User: The target is the molybdopterin synthase sulfur carrier subunit from Acidimicrobiales.

Target sequence: MPRLLFFAAAREAAGLGAMDVTATTVSEAIGEAVARLPDSFGMVLPSCRVWLNGEPTDGHERCGEADEIAFIPPVSGGSL

Starting antibody Fv: VH: EVQLVQSGPELKKPGASVKVSCKASGYNIADFVMNWVRQAPGQGLEWMGWIYGDYDVTTYADDFKGRFVFSLDTSVSTAYLQISSLKAEDTAVYYCERINDDNNWGQGTLVTVSS VL: DIQVTQSPSSLSASVGDRVTITCITSTDVDKYLNWYQQKPGKVPKLLISGADTLHPGVPSRFSGSGSGTDFTLTISSLQPEDVATYYCLQYYSILFTFGQGTKVEIK

The two are predicted to dock like this:
């Protein structure tokens, strides 16, 4: 099962740091999370970057048991 | 104040098509999962599948793959269920339902398929 | 698909009785199980989310418990307005599953 990881404001909105999903595409995995998690997650999600295995994704990729999908909210400030 | 208002009852002959609408208010329809649920006369609730607009994804239970199509029109805040090649066994009340904290059900749409 | 078996199929109880309804899932669904009430001729409504969280506006005589595969809805003191069919729904997997329902009647 793919594993979702939630950071910072996304972790607060989801109410947990990680969860497993049953989906076989990234976009299905996101829908699965939105259905299971509190409304606060669905509200913060549009501002998040979504990464598949450390790489940006638009949701079309397939995913499986070894894959990690990270939800990274925007950071304020510049690079250090 | 989430509200889901569905289209009125339909009487159809076998082989026809029907399109049930579910108009949402009080939230952005694309941001949350919308379930479709069937209830045949005198029977229990049957989950048909869901649609999630932000990533253009739909999921159907096995019994609903093929003739049943979910769609969204976000410009009019409306979800649709289209059923093609109607059969007598499709006679049921069809509900739209938003899952999660602001859960709400449409009032249901009776579709009757009879010769 | 995850199978959900609800029991009993129906029950009849007196006003004031404690009523319990169970749902058993074929695989572990964590706490991702909802309970719904459908009164005769009405649309369903959510009672309990996430196995044990009472939905706002639902009377406190309703409670939910369980995790994994075994779940219980309890009505601590049955009232006449609780005559309804009760359903559980698992939403752990991408394919959701309703239980078959439990019809509750007053003796």
């Amino acid at each position: 099962m793919p594993r979702l990881l939630f950071f910072a404001a996304a972790r607060e909105a989801a109410g947990l740091g990680a969860m497993d999903v049953t989906a076989t595409t990234v976009s299905e995995a996101i829908g699965e999370a939105v259905a299971r998690l509190p409304d606060s997650f669905g509200m913060v999600l549009p501002s998040c970057r979504v990464w598949l295995n450390g790489e940006p994704t638009d949701g079309h990729e397939r995913c499986g048991e070894a894959d990690e999908i990270a939800f990274i909210p925007p950071v304020s400030g510049g690079s250090l | 104040e989430v509200q889901l208002v569905q289209s009125g009852p339909e009487l159809k002959k076998p082989g026809a098509s029907v399109k049930v609408s579910c108009k949402a208010s009080g939230y952005n329809i694309a941001d949350f999962v919308m379930n479709w649920v069937r209830q045949a006369p005198g029977q229990g609730l049957e989950w048909m599948g869901w649609i999630y607009g932000d990533y253009d994804v739909t999921t159907y239970a096995d019994d609903f793959k093929g003739r049943f199509v979910f769609s969204l029109d976000t410009s009019v805040s409306t979800a649709y269920l289209q059923i093609s090649s109607l059969k007598a066994e499709d006679t049921a009340v069809y509900y739209c339902e938003r899952i999660n904290d602001d859960n709400n059900w449409g009032q249901g749409t009776l579709v009757t398929v009879s010769s | 698909d995850i199978q959900v078996t609800q029991s009993p199929s129906s029950l009849s109880a007196s006003v004031g009785d404690r009523v319990t309804i169970t749902c058993i899932t074929s695989t572990d669904v964590d706490k991702y199980l909802n309970w719904y009430q459908q009164k005769p001729g009405k649309v369903p409504k959510l009672l309990i989310s996430g196995a044990d969280t009472l939905h706002p506006g639902v009377p406190s005589r309703f409670s939910g418990s369980g995790s994994g595969t075994d779940f219980t809805l309890t009505i601590s003191s049955l009232q006449p307005e609780d005559v309804a069919t009760y359903y559980c729904l698992q939403y752990y997997s991408i394919l959701f599953t309703f239980g078959q329902g439990t019809k509750v009647e007053i003796k």

Every structure and binding verdict here is a prediction from a modelled interface, not a measurement.

The first step is H:D102K (H: and L: mark the binder's heavy and light chains, target residues have no prefix, and each chain is numbered sequentially). In CDR-H3, H:D102 makes a backbone hydrogen bond to D39, with their negative charges close together. Evaluate the effect on predicted affinity.

Advisor: Predicted affinity increases, and the mutation is kept. H:K102 only grazes D39, and H:N100 loses its hydrogen bond to the V34 backbone. Relief of charge repulsion probably outweighs the lost contacts.

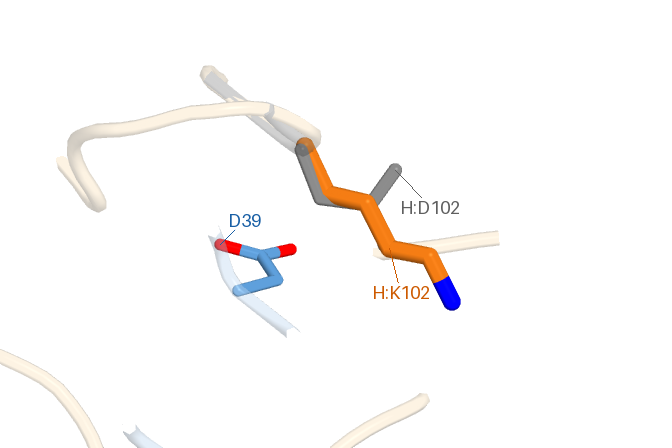
H:D102K beside D39, with the old side chain gray, the new one orange and target residues blue. In every panel, a dashed line is a polar contact in that particular model; the text follows the consensus of the predictions, so the two can differ.

User: L:F96 in CDR-L3 just brushes A35. Tell me whether L:F96Y affects modelled binding.

Advisor: It seems to: predicted binding weakens, so phenylalanine stays. Tyrosine also brushes A35. H:N100 regains its bond to V34, but L:Y92 loses a backbone hydrogen bond to R36, suggesting that the added hydroxyl unsettles the loop.

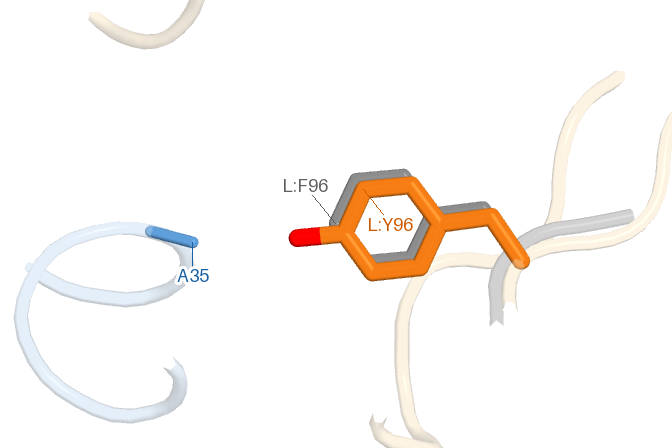
L:F96Y near A35.

User: H:I99 in CDR-H3 rests against A35. Good or bad for predicted binding: H:I99F?

Advisor: Bad, by a large predicted margin, and it is dropped. Phenylalanine still meets A35, but H:N100 loses its hydrogen bond to the L37 backbone. The larger ring may displace its neighbour.

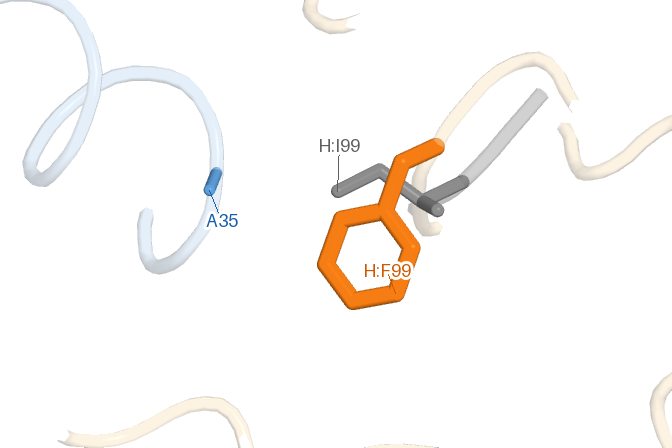
H:I99F beside A35.

User: L:I94 in CDR-L3 lies against E28 and makes a backbone hydrogen bond to T22. Rate L:I94W: helps, hurts, or neutral?

Advisor: It is predicted to hurt badly and is discarded. The variant has no reliable modelled placement, so its contacts are unknown. Tryptophan may be too bulky here.

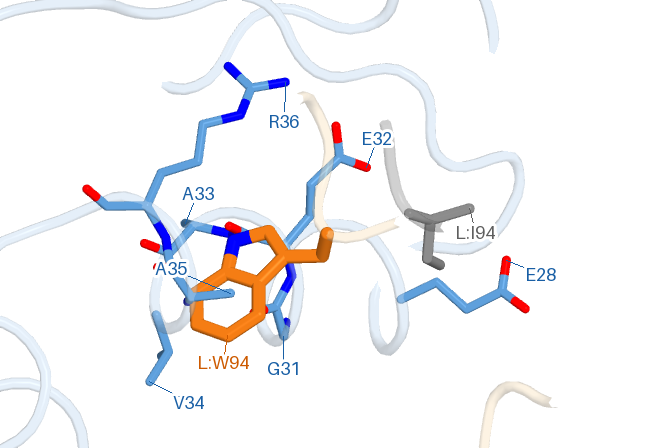
L:I94W laid onto the earlier design's pose, with E28 and the stretch from G31 to R36.

User: Take that same isoleucine, touching E28 and T22. True or false: relative to the best design so far, L:I94T would favor predicted binding.

Advisor: True, the prediction improves, and it joins H:D102K. Threonine keeps the T22 bond and both touches and hydrogen-bonds to E32. Elsewhere, H:V33 meets G31, H:Y55 meets D58 and H:N100 recovers its V34 bond. A compact polar residue probably suits this acidic patch better than a hydrocarbon does.

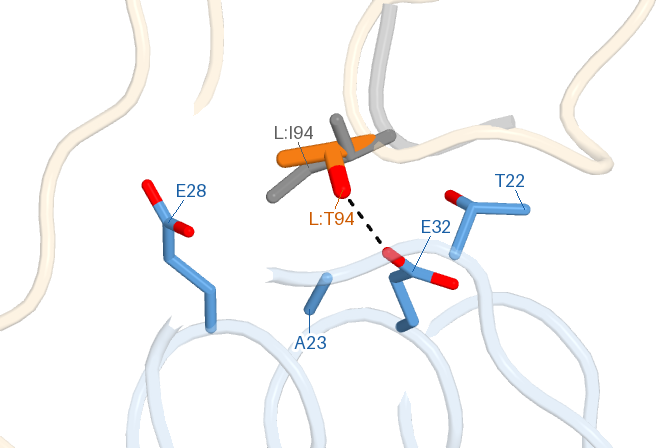
L:I94T among T22, A23, E28 and E32.

User: Next door, L:L95 has no consistent target contact. Characterise the expected effect of L:L95P on binding.

Advisor: Unfavourable: predicted binding suffers greatly, so leucine stays. Proline makes no consistent contact either. L:S93 gains contact with T22 and L:F96 with A35, but L:T94 loses its T22 bond and E32 packing, and H:D101 loses its backbone bond to D39. Proline's constrained backbone likely reshapes CDR-L3.

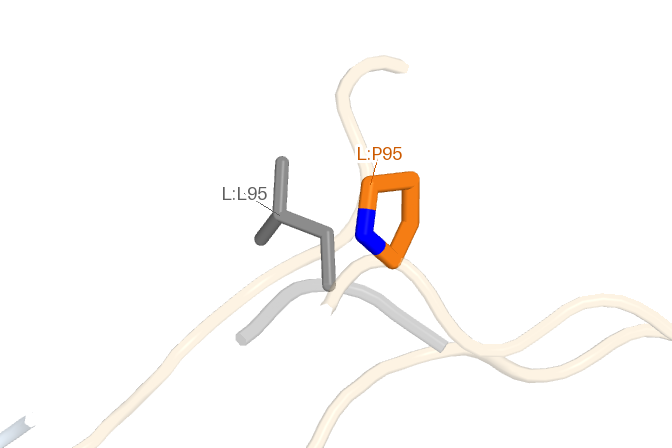
L:L95P, with no target residue near enough to draw.

User: H:I99F comes up again, now with L:T94 in place and the isoleucine still against A35. Evaluate its effect on predicted affinity.

Advisor: Predicted affinity again falls sharply, and it is rejected. The A35 contact persists and L:Y92 gains M1, but H:D101 loses hydrogen bonds to D39 and H:F32 leaves G42. In both backgrounds, the ring seems to disturb CDR-H3's hydrogen bonding.

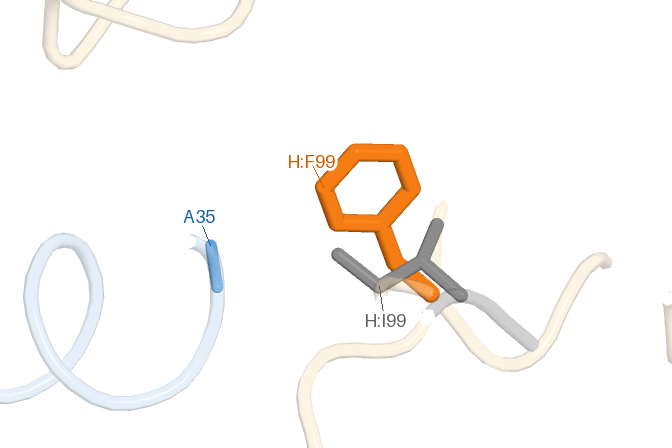
H:I99F and target residue A35.

User: H:F32 in CDR-H1 sits against D39, G42 and M43. Tell me whether H:F32Y affects modelled binding.

Advisor: Apparently so: predicted binding weakens, and it is not kept. Tyrosine hydrogen-bonds to the D39 backbone and L:S93 gains T22, but the M43 contact disappears. Nonpolar packing against methionine may be worth more than the new bond.

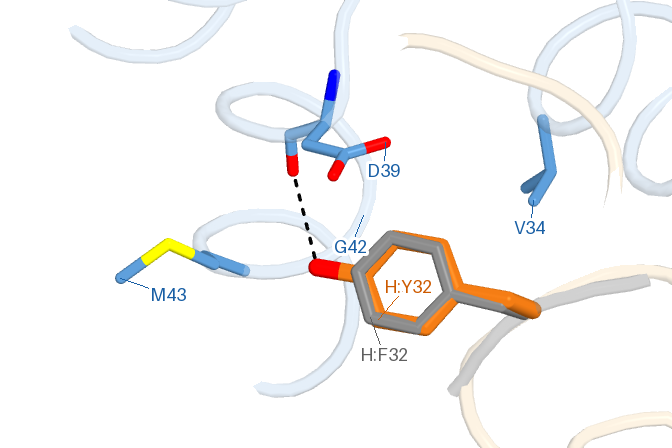
H:F32Y with V34, D39, G42 and M43.

User: H:D101 in CDR-H3 presses against D39 and shares backbone-mediated hydrogen bonds with it, despite their like charges. Good or bad for predicted binding: H:D101N?

Advisor: Bad, in the prediction, so aspartate stays. Asparagine hardly reaches D39. L:Y92 gains M1, but H:Y52 loses L45 and H:N100 loses its L37 bond. Unlike its neighbour at H:102, this aspartate seems to support a loop arrangement worth the repulsion.

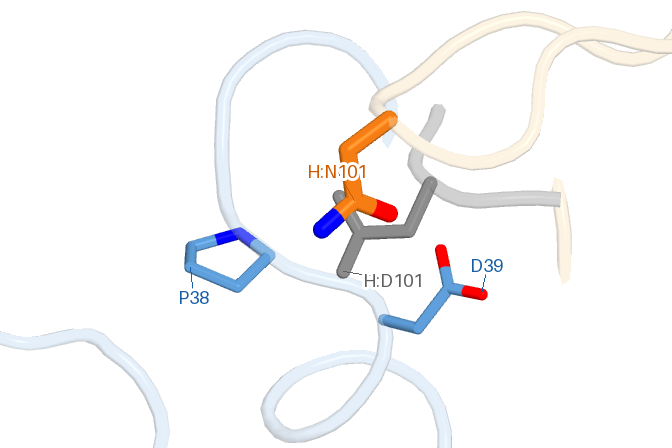
H:D101N beside P38 and D39.

User: L:Y32 in CDR-L1 lies against R36. Rate L:Y32D: helps, hurts, or neutral?

Advisor: It hurts predicted binding severely and is dropped. No dependable pose emerges. Aspartate could in principle pair with arginine, but it probably cannot replace the ring's reach and broad surface.

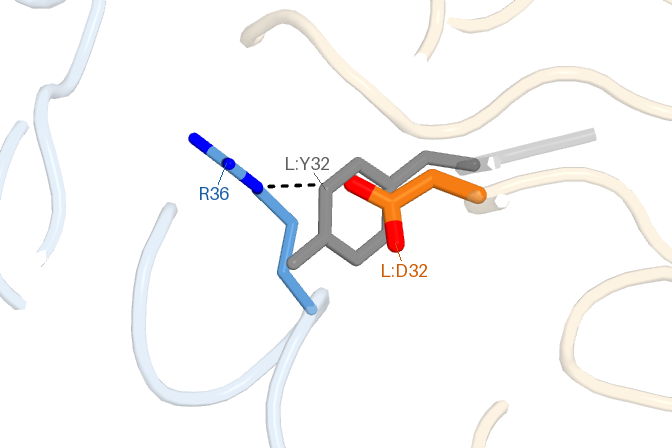
L:Y32D near R36.

User: L:Y91 in CDR-L3 contacts A35 and R36. True or false: relative to the best design so far, L:Y91D would favor predicted binding.

Advisor: False; it is predicted to disfavor binding strongly, so tyrosine remains. The pose is again too uncertain to read. Both results suggest that R36 is better served by aromatic packing than by a short acid.

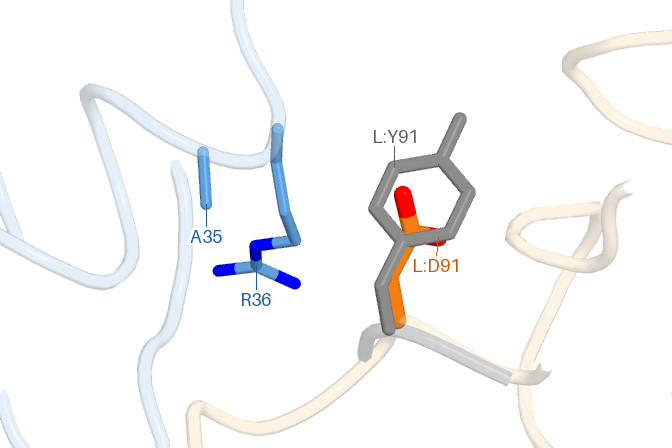
L:Y91D laid onto the earlier design's pose, with A35 and R36.

User: L:H55 in CDR-L2 makes no lasting target contact. Characterise the expected effect of L:H55R on binding.

Advisor: Neutral: predicted binding is essentially unaltered, and histidine stays. Arginine does not engage the target either, which may be why. H:N100 gains packing with A35 and H:D101 with P38, without evident benefit.

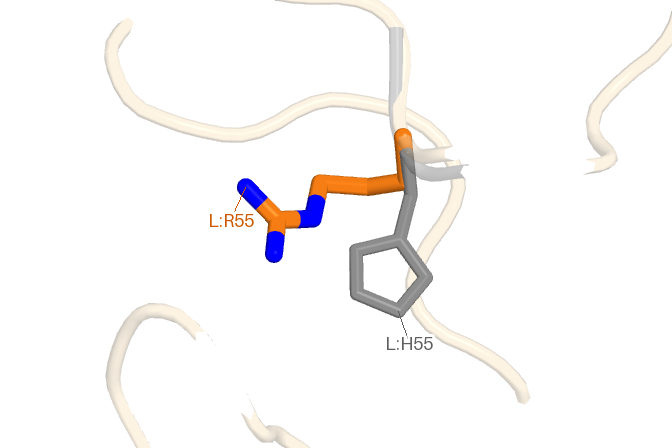
L:H55R, with no target residue within drawing range.

User: L:T94 touches and hydrogen-bonds to E32, and its backbone bonds to T22. Evaluate the effect of L:T94H on predicted affinity.

Advisor: There is no discernible effect on predicted affinity, so threonine is retained. Histidine contacts A23 and E32, trading the earlier hydrogen bonds for a backbone bond to E32. Polarity without tryptophan's bulk may matter more than any particular bond.

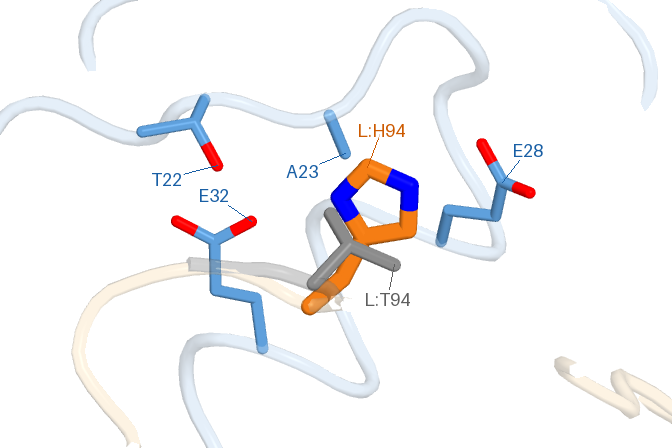
L:T94H among T22, A23, E28 and E32.

User: H:D54 in CDR-H2 only skims P46. Tell me whether H:D54L affects modelled binding.

Advisor: It seems to: predicted binding improves, and the mutation is carried forward. Leucine settles against L45 and P46. This nonpolar patch likely prefers a hydrocarbon to a carboxylate, which is costly to take out of water.

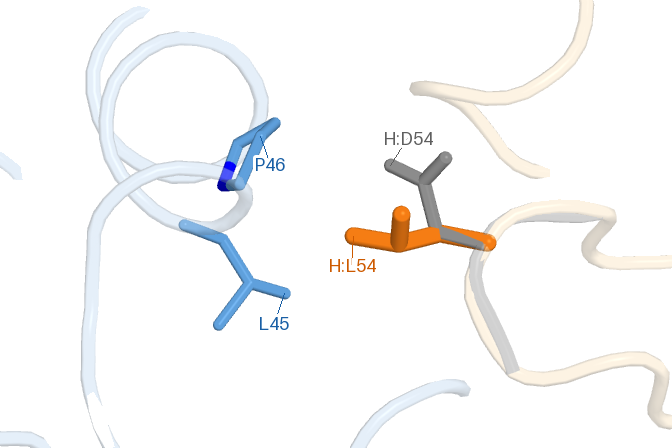
H:D54L beside L45 and P46.

User: H:D31 in CDR-H1 lightly touches V34, G42 and P46. Good or bad for predicted binding: H:D31N?

Advisor: Neither, as modelled, so aspartate stays. Asparagine makes the same glancing contacts, suggesting that charge matters little here.

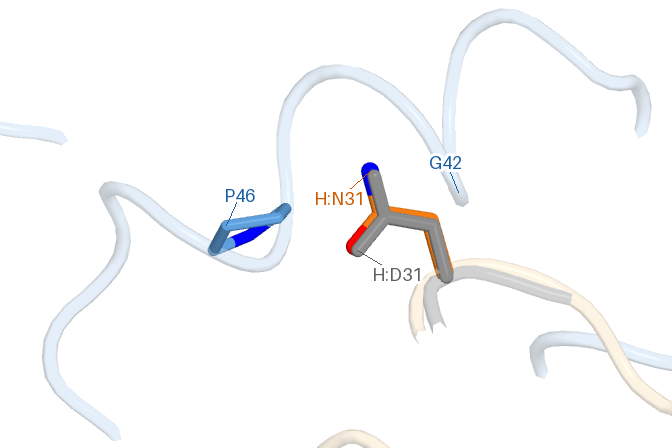
H:D31N near G42 and P46.

User: L:F96 still only brushes A35. Rate L:F96V: helps, hurts, or neutral?

Advisor: It hurts predicted binding and is left out. Valine has no stable target contact. H:K102 gains packing with D39, but H:Y52 loses L45, H:N100 its V34 bond and H:D101 its backbone bond to D39. Since tyrosine also fares worse, phenylalanine may be a close fit that supports the surrounding loops.

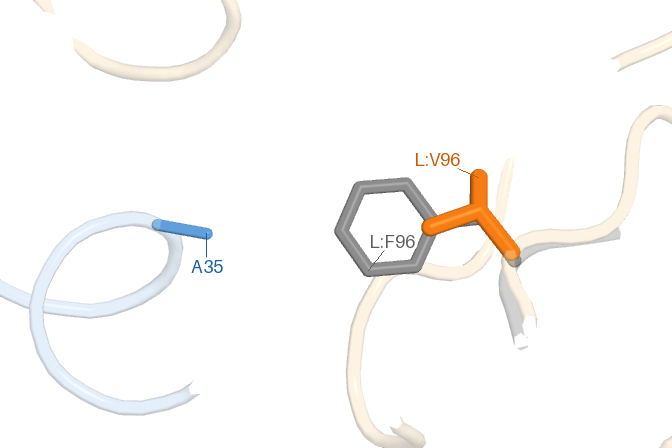
L:F96V near A35.

User: Which design is best overall?

Advisor: The one carrying H:D102K, L:I94T and H:D54L. It is predicted to bind far better than the start, with a confidently modelled interface.

Its sequence: VH: EVQLVQSGPELKKPGASVKVSCKASGYNIADFVMNWVRQAPGQGLEWMGWIYGLYDVTTYADDFKGRFVFSLDTSVSTAYLQISSLKAEDTAVYYCERINDKNNWGQGTLVTVSS VL: DIQVTQSPSSLSASVGDRVTITCITSTDVDKYLNWYQQKPGKVPKLLISGADTLHPGVPSRFSGSGSGTDFTLTISSLQPEDVATYYCLQYYSTLFTFGQGTKVEIK

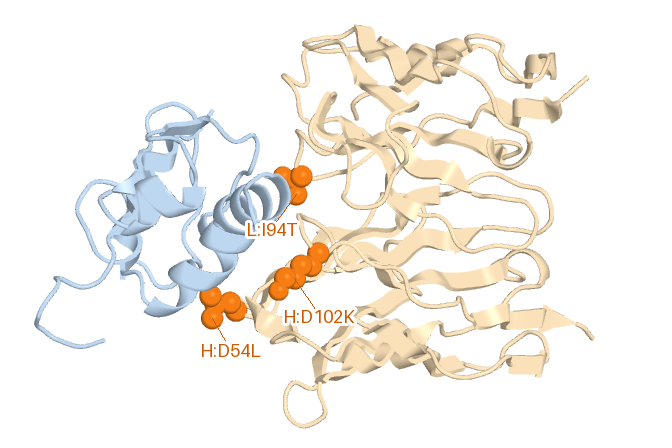
The whole final complex, with the target pale blue, the binder pale orange and the changed side chains as orange spheres.

User: What does this target want from a binder?

Advisor: The predictions favor aromatic and nonpolar cover along the helix from S27 to R36. H:V33, H:W50, H:Y52, H:Y55 and H:V57 supply much of it, though none is varied here. H:I99 meets A35, while L:Y32, L:Y91 and L:Y92 surround R36. Beyond that helix, the predictions favor phenylalanine at H:32 against M43 and leucine at H:54 against L45 and P46.

On the polar side, H:R98 forms a salt bridge with D39, H:N100 bonds to the backbone of V34, A35 and L37, and H:D101 hydrogen-bonds to D39. Lysine is preferred to aspartate at H:102, and threonine or histidine suits L:94 beside E32.

The predictions argue against bulky rings such as phenylalanine at H:99 or tryptophan at L:94, aspartate in place of L:Y32 or L:Y91, a hydroxyl on H:F32, and asparagine at H:101. They also favor keeping L:L95 and L:F96, which have little direct contact with the target but appear to hold the binding loops in shape.